The starting design is a helical minibinder of 79 residues, set against a glutaredoxin domain-containing protein from Bacillaceae. All structures and binding effects described here are computed, not measured.

Target: MKMMIIEPPSFRHPPGCQLTAFGTNHKSIHGRFVKMNKVTVYTTTHCPYCMMLKKFLKEQDIPFTEVNLDKNPSMIAKLVNTTGQLGVPQTEVNGRWIIGYDPTRILEALK

Starting design: SKDRLLLGVLAYLVRAASSRRERRRYARYYRAARRALRRGDERRLRRIARAMKRREPELGRQMAILIDQVFAERRRAAQ

Here is the predicted structure of the unmutated complex.
């Protein structure tokens, strides 16, 4: 299980927030459809790496669903059957699974 | 190993149990599953999964899948 050391986020300069069109399944940009991503994060209560991951996703404006395993204990068996791993966080992006805190792999899965 | 993963799920359920009765139930399943894994007693493991399924159908289904994986792994190792 890969667990990353928690580091405080570094804020260099506050960026200007831009209004973005929220997506639909058929939103068109330049005559092309925007891909809709499904992101699910599996967490436990009192999980620092899970908090870091959720903060990362929010900063990237990536919508996600959170499944807290302490509130849904039966899901731990499903998670283990799917990934073979007991640890959190685990992230499912459009059917692809990323184990632990791994922003690079999450961004790769969104492409 | 798949043995470790199966026992890990049961150990988590003991920790996450919401009542003393539920904790004792999962602890009994953990101990019985550990013994059954040592002995290769697939029938006993499936009885445990069926008992779990009566209370939590999805959990019992997932436990059965883990049992499949344990014994598939063991068959490959026995070649």
């Amino acid at each position: 299980m890969k667990m990353m050391i928690i580091e405080p986020p570094s804020f260099r300069h506050p960026p200007g927030c831009q209004l973005t069109a929220f997506g639909t399944n058929h939103k068109s940009i330049h005559g092309r459809f925007v891909k809709m991503n499904k992101v699910t994060v599996y967490t436990t209560t009192h999980c620092p790496y899970c908090m870091m991951l959720k903060k990362f996703l929010k900063e990237q404006d990536i919508p996600f669903t959170e499944v807290n395993l302490d509130k849904n204990p039966s899901m731990i068996a499903k998670l283990v059957n799917t990934t073979g791993q007991l640890g959190v966080p685990q992230t499912e992006v459009n059917g692809r699974w990323i184990i632990g805190y791994d922003p690079t792999r999450i961004l790769e899965a969104l492409k | 190993s798949k043995d470790r993963l199966l026992l890990g799920v049961l150990a988590y359920l003991v920790r996450a149990a919401s009542s003393r009765r539920e904790r004792r139930r999962y602890a009994r399943y953990y101990r019985a599953a550990r013994r059954a894994l040592r002995r290769g007693d697939e029938r006993r493991l499936r009885r445990i999964a069926r008992a779990m399924k009566r209370r939590e159908p999805e959990l019992g289904r997932q436990m059965a899948i883990l049992i499949d994986q344990v014994f598939a792994e063991r068959r490959r190792a026995a070649q």

The binder rests helices 1 and 4 on a largely helical stretch of the target, from L69 to L86. On helix 1, L5, V9, Y12 and L13 cover a patch that includes target P73, I76, A77 and V80. On helix 4, L59, Q62, I65 and L66 follow the target from S74 to N81. Each step alters the best design so far, called the template.

## Step 1: Y12 and L66

Binder Y12 lies against target L69, P73 and I76 and hydrogen-bonds to L69 and D70, while binder L66 touches target V80. After Y12->E and L66->S, does the binder hold on more or less avidly? Far less, the prediction says, and no reliable pose emerges. Lost nonpolar surface and an acid near D70 could both contribute.

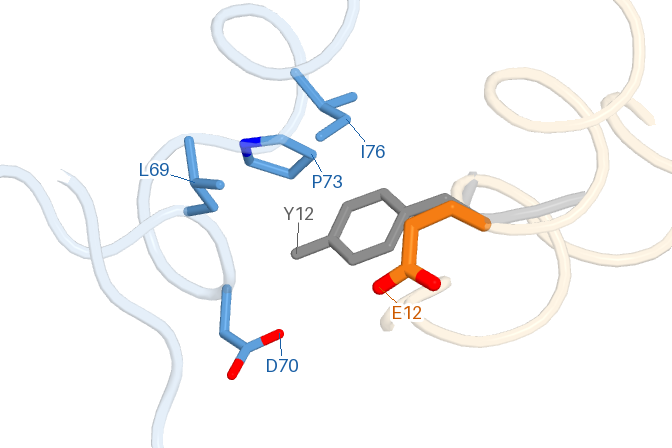
Y12->E, with the old side chain gray, the new one orange, and target L69, D70, P73 and I76 blue. Dashes in these pictures mark polar contacts in a single prediction; a bond that most other predictions lack is treated as absent in the text.

## Step 2: Q69

Binder Q69 only grazes target N81. Suppose Q69->D is introduced: what happens to binding? It is predicted to weaken sharply, leaving the binder's placement uncertain. So faint a contact explains little, though the acid may repel nearby backbone oxygens.

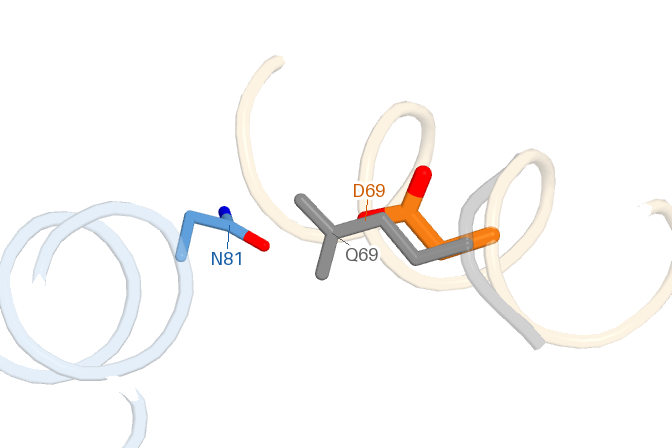
Q69->D beside target N81.

## Step 3: L59

Binder L59 rests on target S74. What is the impact of L59->D? Computed binding strength falls steeply, with no dependable pose. Burying a charge here probably costs more than any hydrogen bond to the serine could repay.

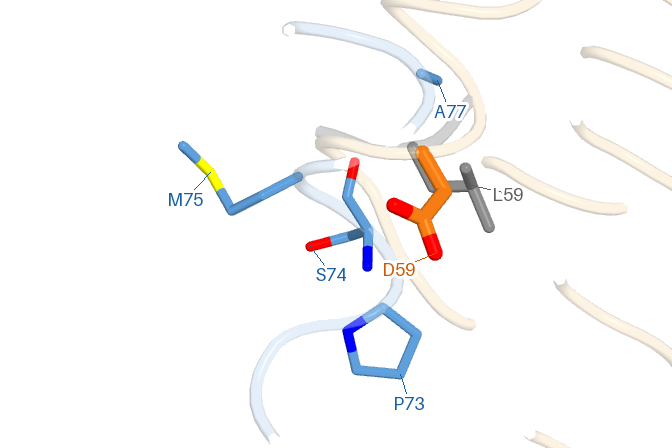
L59->D with target P73, S74, M75 and A77.

## Step 4: Q62

Binder Q62 touches target A77 and K78 and hydrogen-bonds to N81. Is Q62->T harmful or helpful? Harmful, by prediction. Threonine meets A77 and V80 and still bonds to N81, but leaves K78. The pose shifts and binder V9 loses its hold on target A77 and V80, suggesting that the branched side chain seats the helices less well.

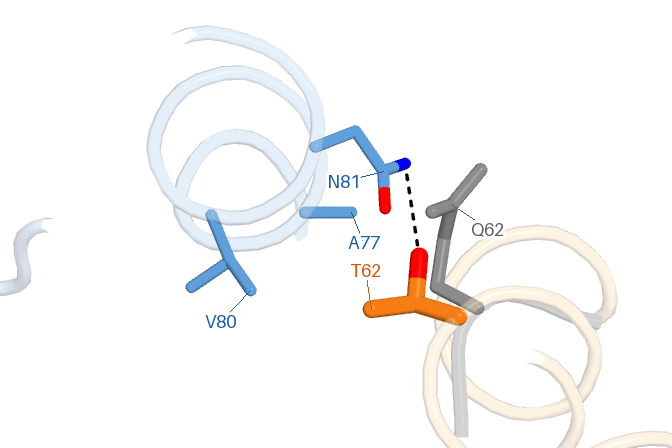
Q62->T with target A77, V80 and N81.

## Step 5: R15 and Q69

Binder R15 and Q69 just brush target D70 and N81, respectively. After R15->Q and Q69->L, is binding tighter or looser? Much looser in the model, which finds no convincing arrangement. Losing a positive charge near D70 or a polar group near N81 might matter, but the two cannot be separated.

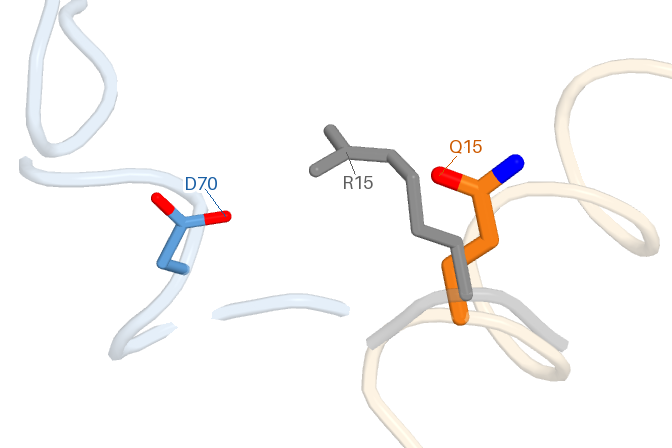
R15->Q beside target D70.

## Step 6: Y12

Binder Y12 covers target L69, P73 and I76, with hydrogen bonds to L69 and D70. What would Y12->K do to binding? Little is predicted to change, and the template keeps its tyrosine. Lysine drops those bonds but touches target I76 and L86, while binder V9 reaches target I76 and binder A16 meets target D70. The new packing may offset the loss.

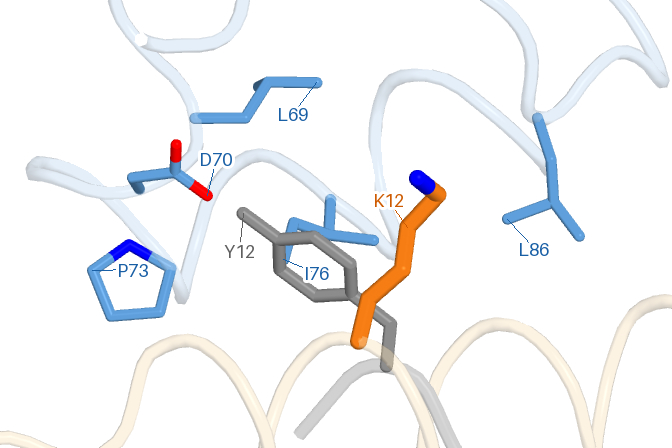
Y12->K with target L69, D70, P73, I76 and L86.

## Step 7: G8 and Q62

Binder G8 scarcely reaches target L86, and binder Q62 engages target A77, K78 and N81. How do G8->K and Q62->I affect binding strength? The predicted drop is large, and the pose is unresolved. Lysine may crowd the space glycine leaves open, or isoleucine, branched like threonine, may fit poorly.

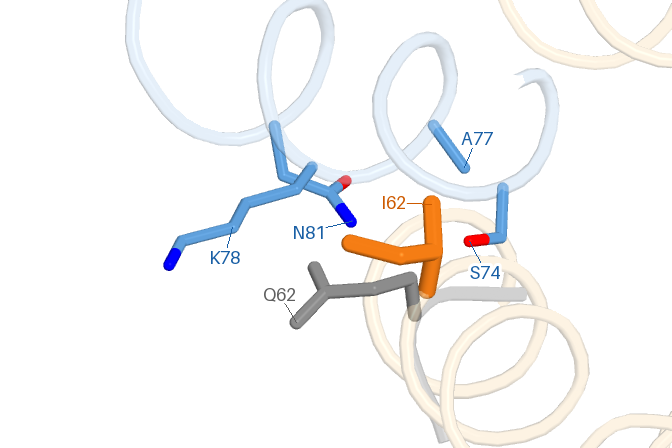
Q62->I with target S74, A77, K78 and N81.

## Step 8: Q62

Binder Q62 sits against target A77 and K78 while bonding to N81. Does Q62->D hurt or help? It helps predicted binding greatly, and this design becomes the template. Aspartate keeps the packing and the backbone hydrogen bond to N81. Binder A16 gains target P73 and binder E56 bonds to target S74, though binder L5 leaves target L86. A negative charge probably suits K78, even though no salt bridge appears.

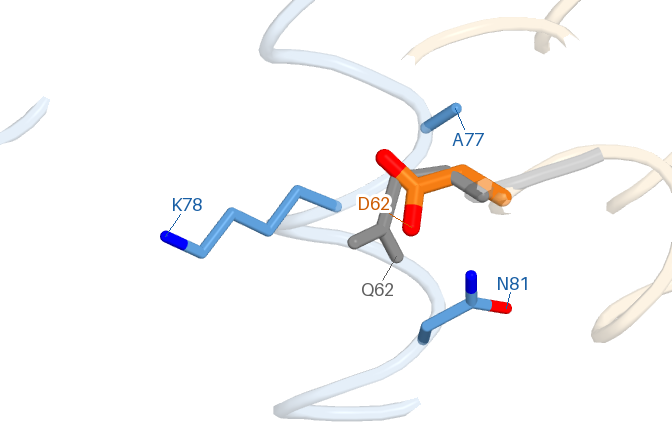
Q62->D with target A77, K78 and N81.

## Step 9: L5

Binder L5 now touches target V80 and G84. After L5->N, does the binder bind more or less avidly? Apparently neither: modelled binding is about level, so leucine stays. Asparagine retains V80 and hydrogen-bonds to the G84 backbone, perhaps an even trade of nonpolar contact for polar.

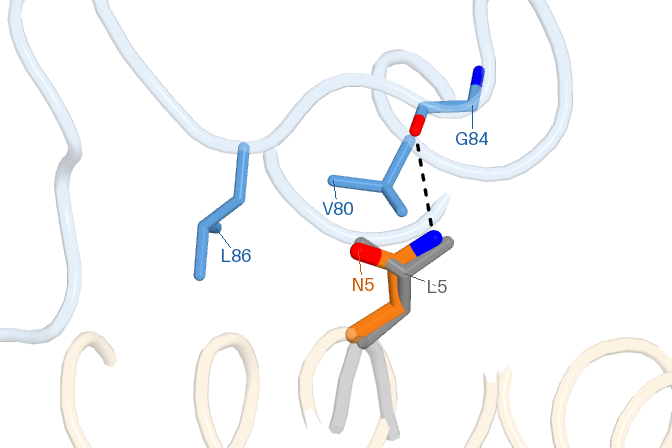
L5->N with target V80, G84 and L86.

## Step 10: E56

E56, in a binder loop, hydrogen-bonds to target S74. Suppose E56->D is made: what follows? Binding is expected to improve, and the change joins the template. The bond to S74 persists, and binder V9 adds contact with target I76. The shorter acid may give up less flexibility to make the same bond.

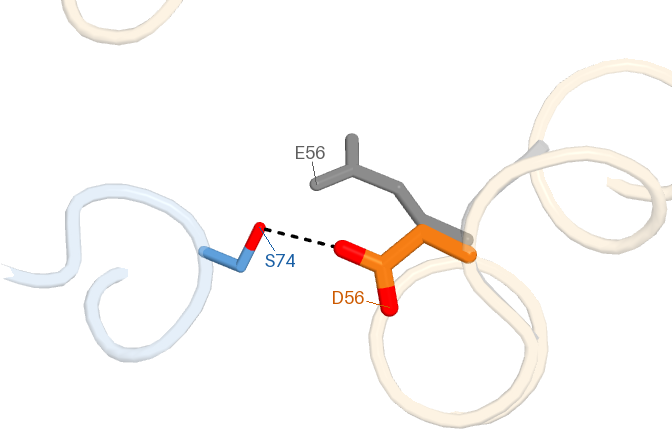
E56->D beside target S74.

## Step 11: L5 and I65

Binder L5 contacts target V80 and G84, and binder I65 leans on target N81. What is the effect of L5->F with I65->L? Computed affinity decreases greatly, and no trustworthy pose remains. The ring may be too bulky beside the target's loop, though the reshaped side chain at 65 could share the blame.

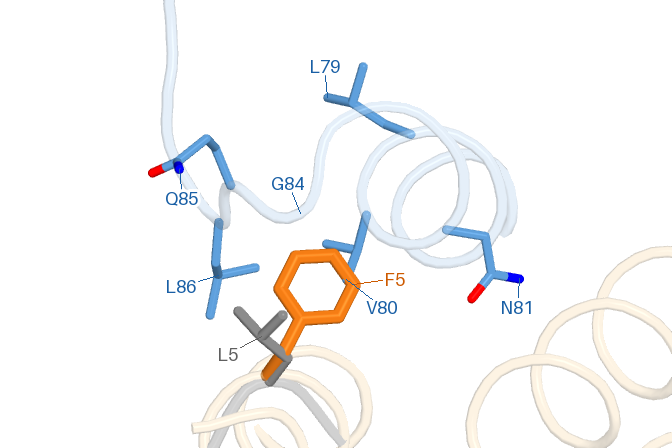
L5->F with target V80, G84, L86 and their neighbours.

## Step 12: S18

S18, in a binder loop, makes no lasting contact with the target. Is S18->P harmful or helpful? Harmful, according to the model. Proline makes no lasting contact either, so the contacts offer no explanation. Its rigid ring might strain the loop after helix 1.

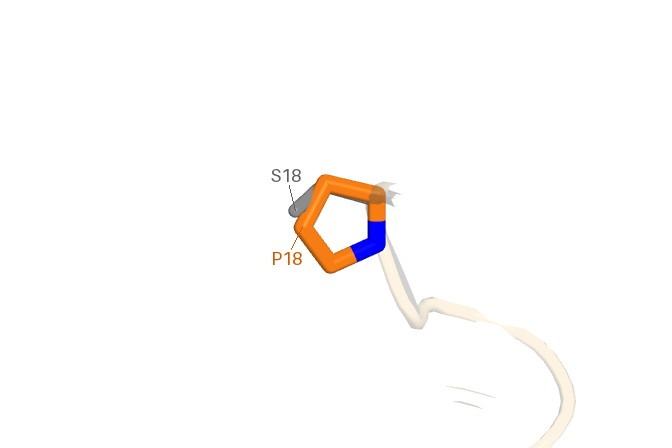
S18->P, with no target residue close enough to show.

## Step 13: I65

Binder I65 packs against target N81. After I65->R, is the grip stronger or weaker? It is predicted to be much the same, so isoleucine stays. Arginine only skims N81, but the pose shifts: binder Y12 reaches target I6, binder L66 moves from target V80 to N81, and binder Q69 bonds to N81. These contacts may compensate.

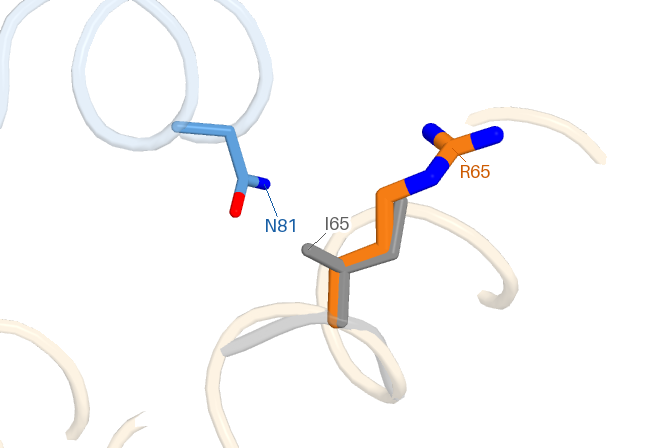
I65->R beside target N81.

## Step 14: A16

Binder A16 touches target P73. If A16->R is introduced, what happens to binding? Little change is expected, and the template keeps alanine. Arginine retains P73 and forms a salt bridge with target D70, while binder L13 loses target I76. The charge pair may do no more than repay that lost packing.

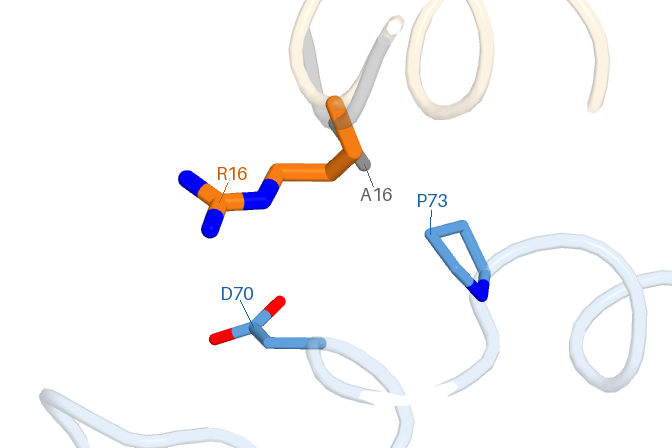
A16->R with target D70 and P73.

## Step 15: L13

Binder L13 nestles against target P73 and I76. How does L13->E affect binding strength? It plunges in the prediction, with no clear binding position. These nonpolar partners probably offer an acid nothing in exchange for the water it must shed.

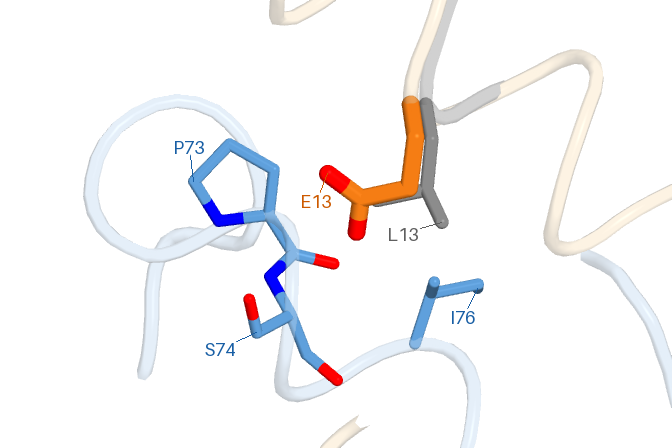
L13->E with target P73, S74 and I76.

## Step 16: A16 and L59

Binder A16 meets target P73, and binder L59 meets target S74. Do A16->E and L59->F together hurt or help? They hurt predicted binding badly, leaving the pose in doubt. Glutamate could repel target D70, and phenylalanine could overfill leucine's space.

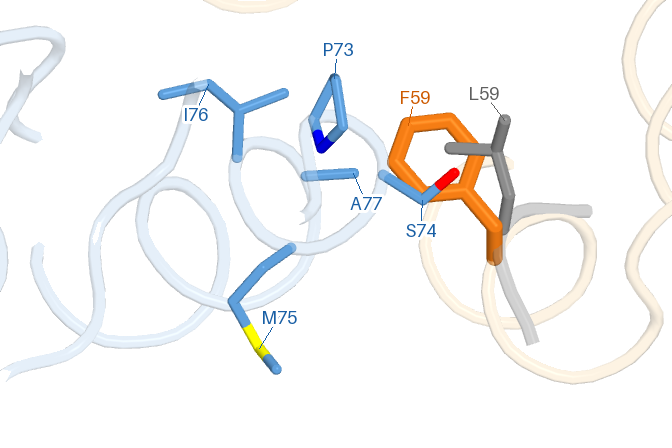
L59->F with target P73 through A77.

## Step 17: L5 and Q69

Binder L5 rests on target V80 and G84, while binder Q69 hardly reaches target N81. After L5->N and Q69->K, does the binder bind more or less avidly? More avidly, the model suggests, and both changes enter the template.

Binder N5 keeps V80 and hydrogen-bonds to the G84 backbone, and binder K69 bonds to the N81 backbone. The pose shifts, bringing binder Y12 onto target I6 and moving binder L66 from V80 to N81. Since L5->N alone is neutral on an earlier template, the gain may come from the lysine or from the pairing.

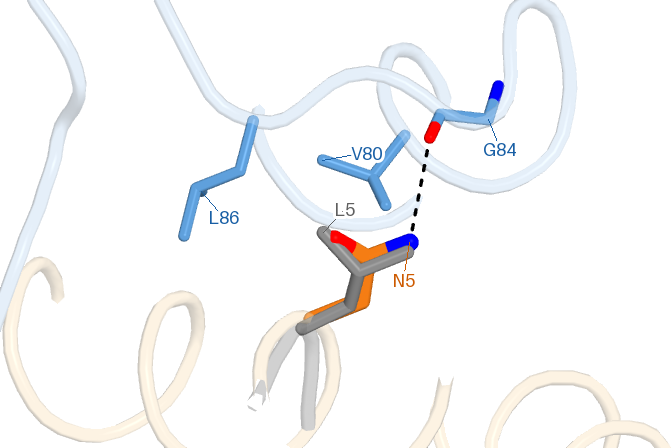
L5->N with target V80, G84 and L86.

## Step 18: V9 and L59

Binder V9 fits among target I76, A77 and V80, and binder L59 lies on target S74. Suppose V9->Y and L59->H are introduced: how does binding respond? It is predicted to weaken severely, with no credible pose. Tyrosine may be too large for valine's niche, and histidine may replace leucine poorly.

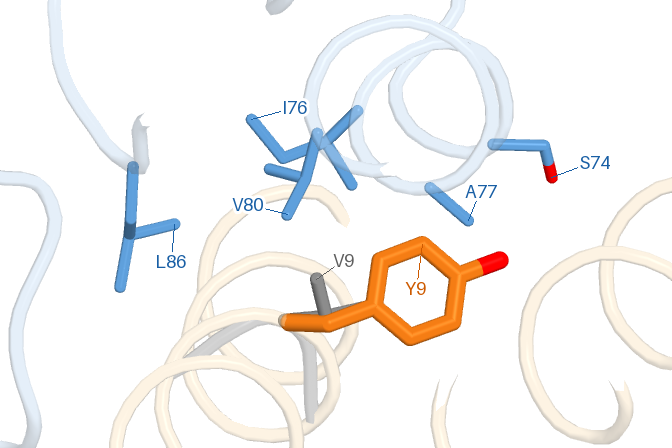
V9->Y with target S74, I76, A77, V80 and L86.

## What the target wants

The best design comes from step 17 and carries L5->N, E56->D, Q62->D and Q69->K. Its predicted binding is far better than the starting design's, and its interface is modelled with confidence.

Final design: SKDRNLLGVLAYLVRAASSRRERRRYARYYRAARRALRRGDERRLRRIARAMKRRDPELGRDMAILIDKVFAERRRAAQ

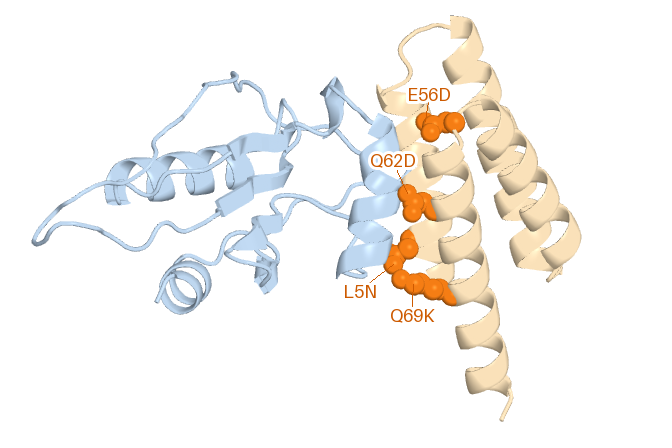
The final complex, with the target pale blue, the binder pale orange and side chains that differ from the start as orange spheres.

The predictions favor a compact nonpolar centre, with binder V9, L13 and L59 covering the target from P73 to V80. An acid at 13 or 59 is very costly on its own. Rings at 5, 9 and 59 also fare badly, though only paired changes test them.

Around that centre, the predictions favor well-placed polar groups. The strongest case is aspartate at binder position 62, beside target K78, followed by aspartate at 56, bonding to target S74. Binder N5 and K69 are favored as a pair, each bonding to the target's backbone. Binder positions 12, 16 and 65 accept a long, positively charged side chain without clear gain.

On the binder, the predictions argue against aspartate at 69, proline at 18 and threonine at 62. Less certainly, because each comes with a second change, they also discourage isoleucine at 62 and acids at 12 or 16, near target D70.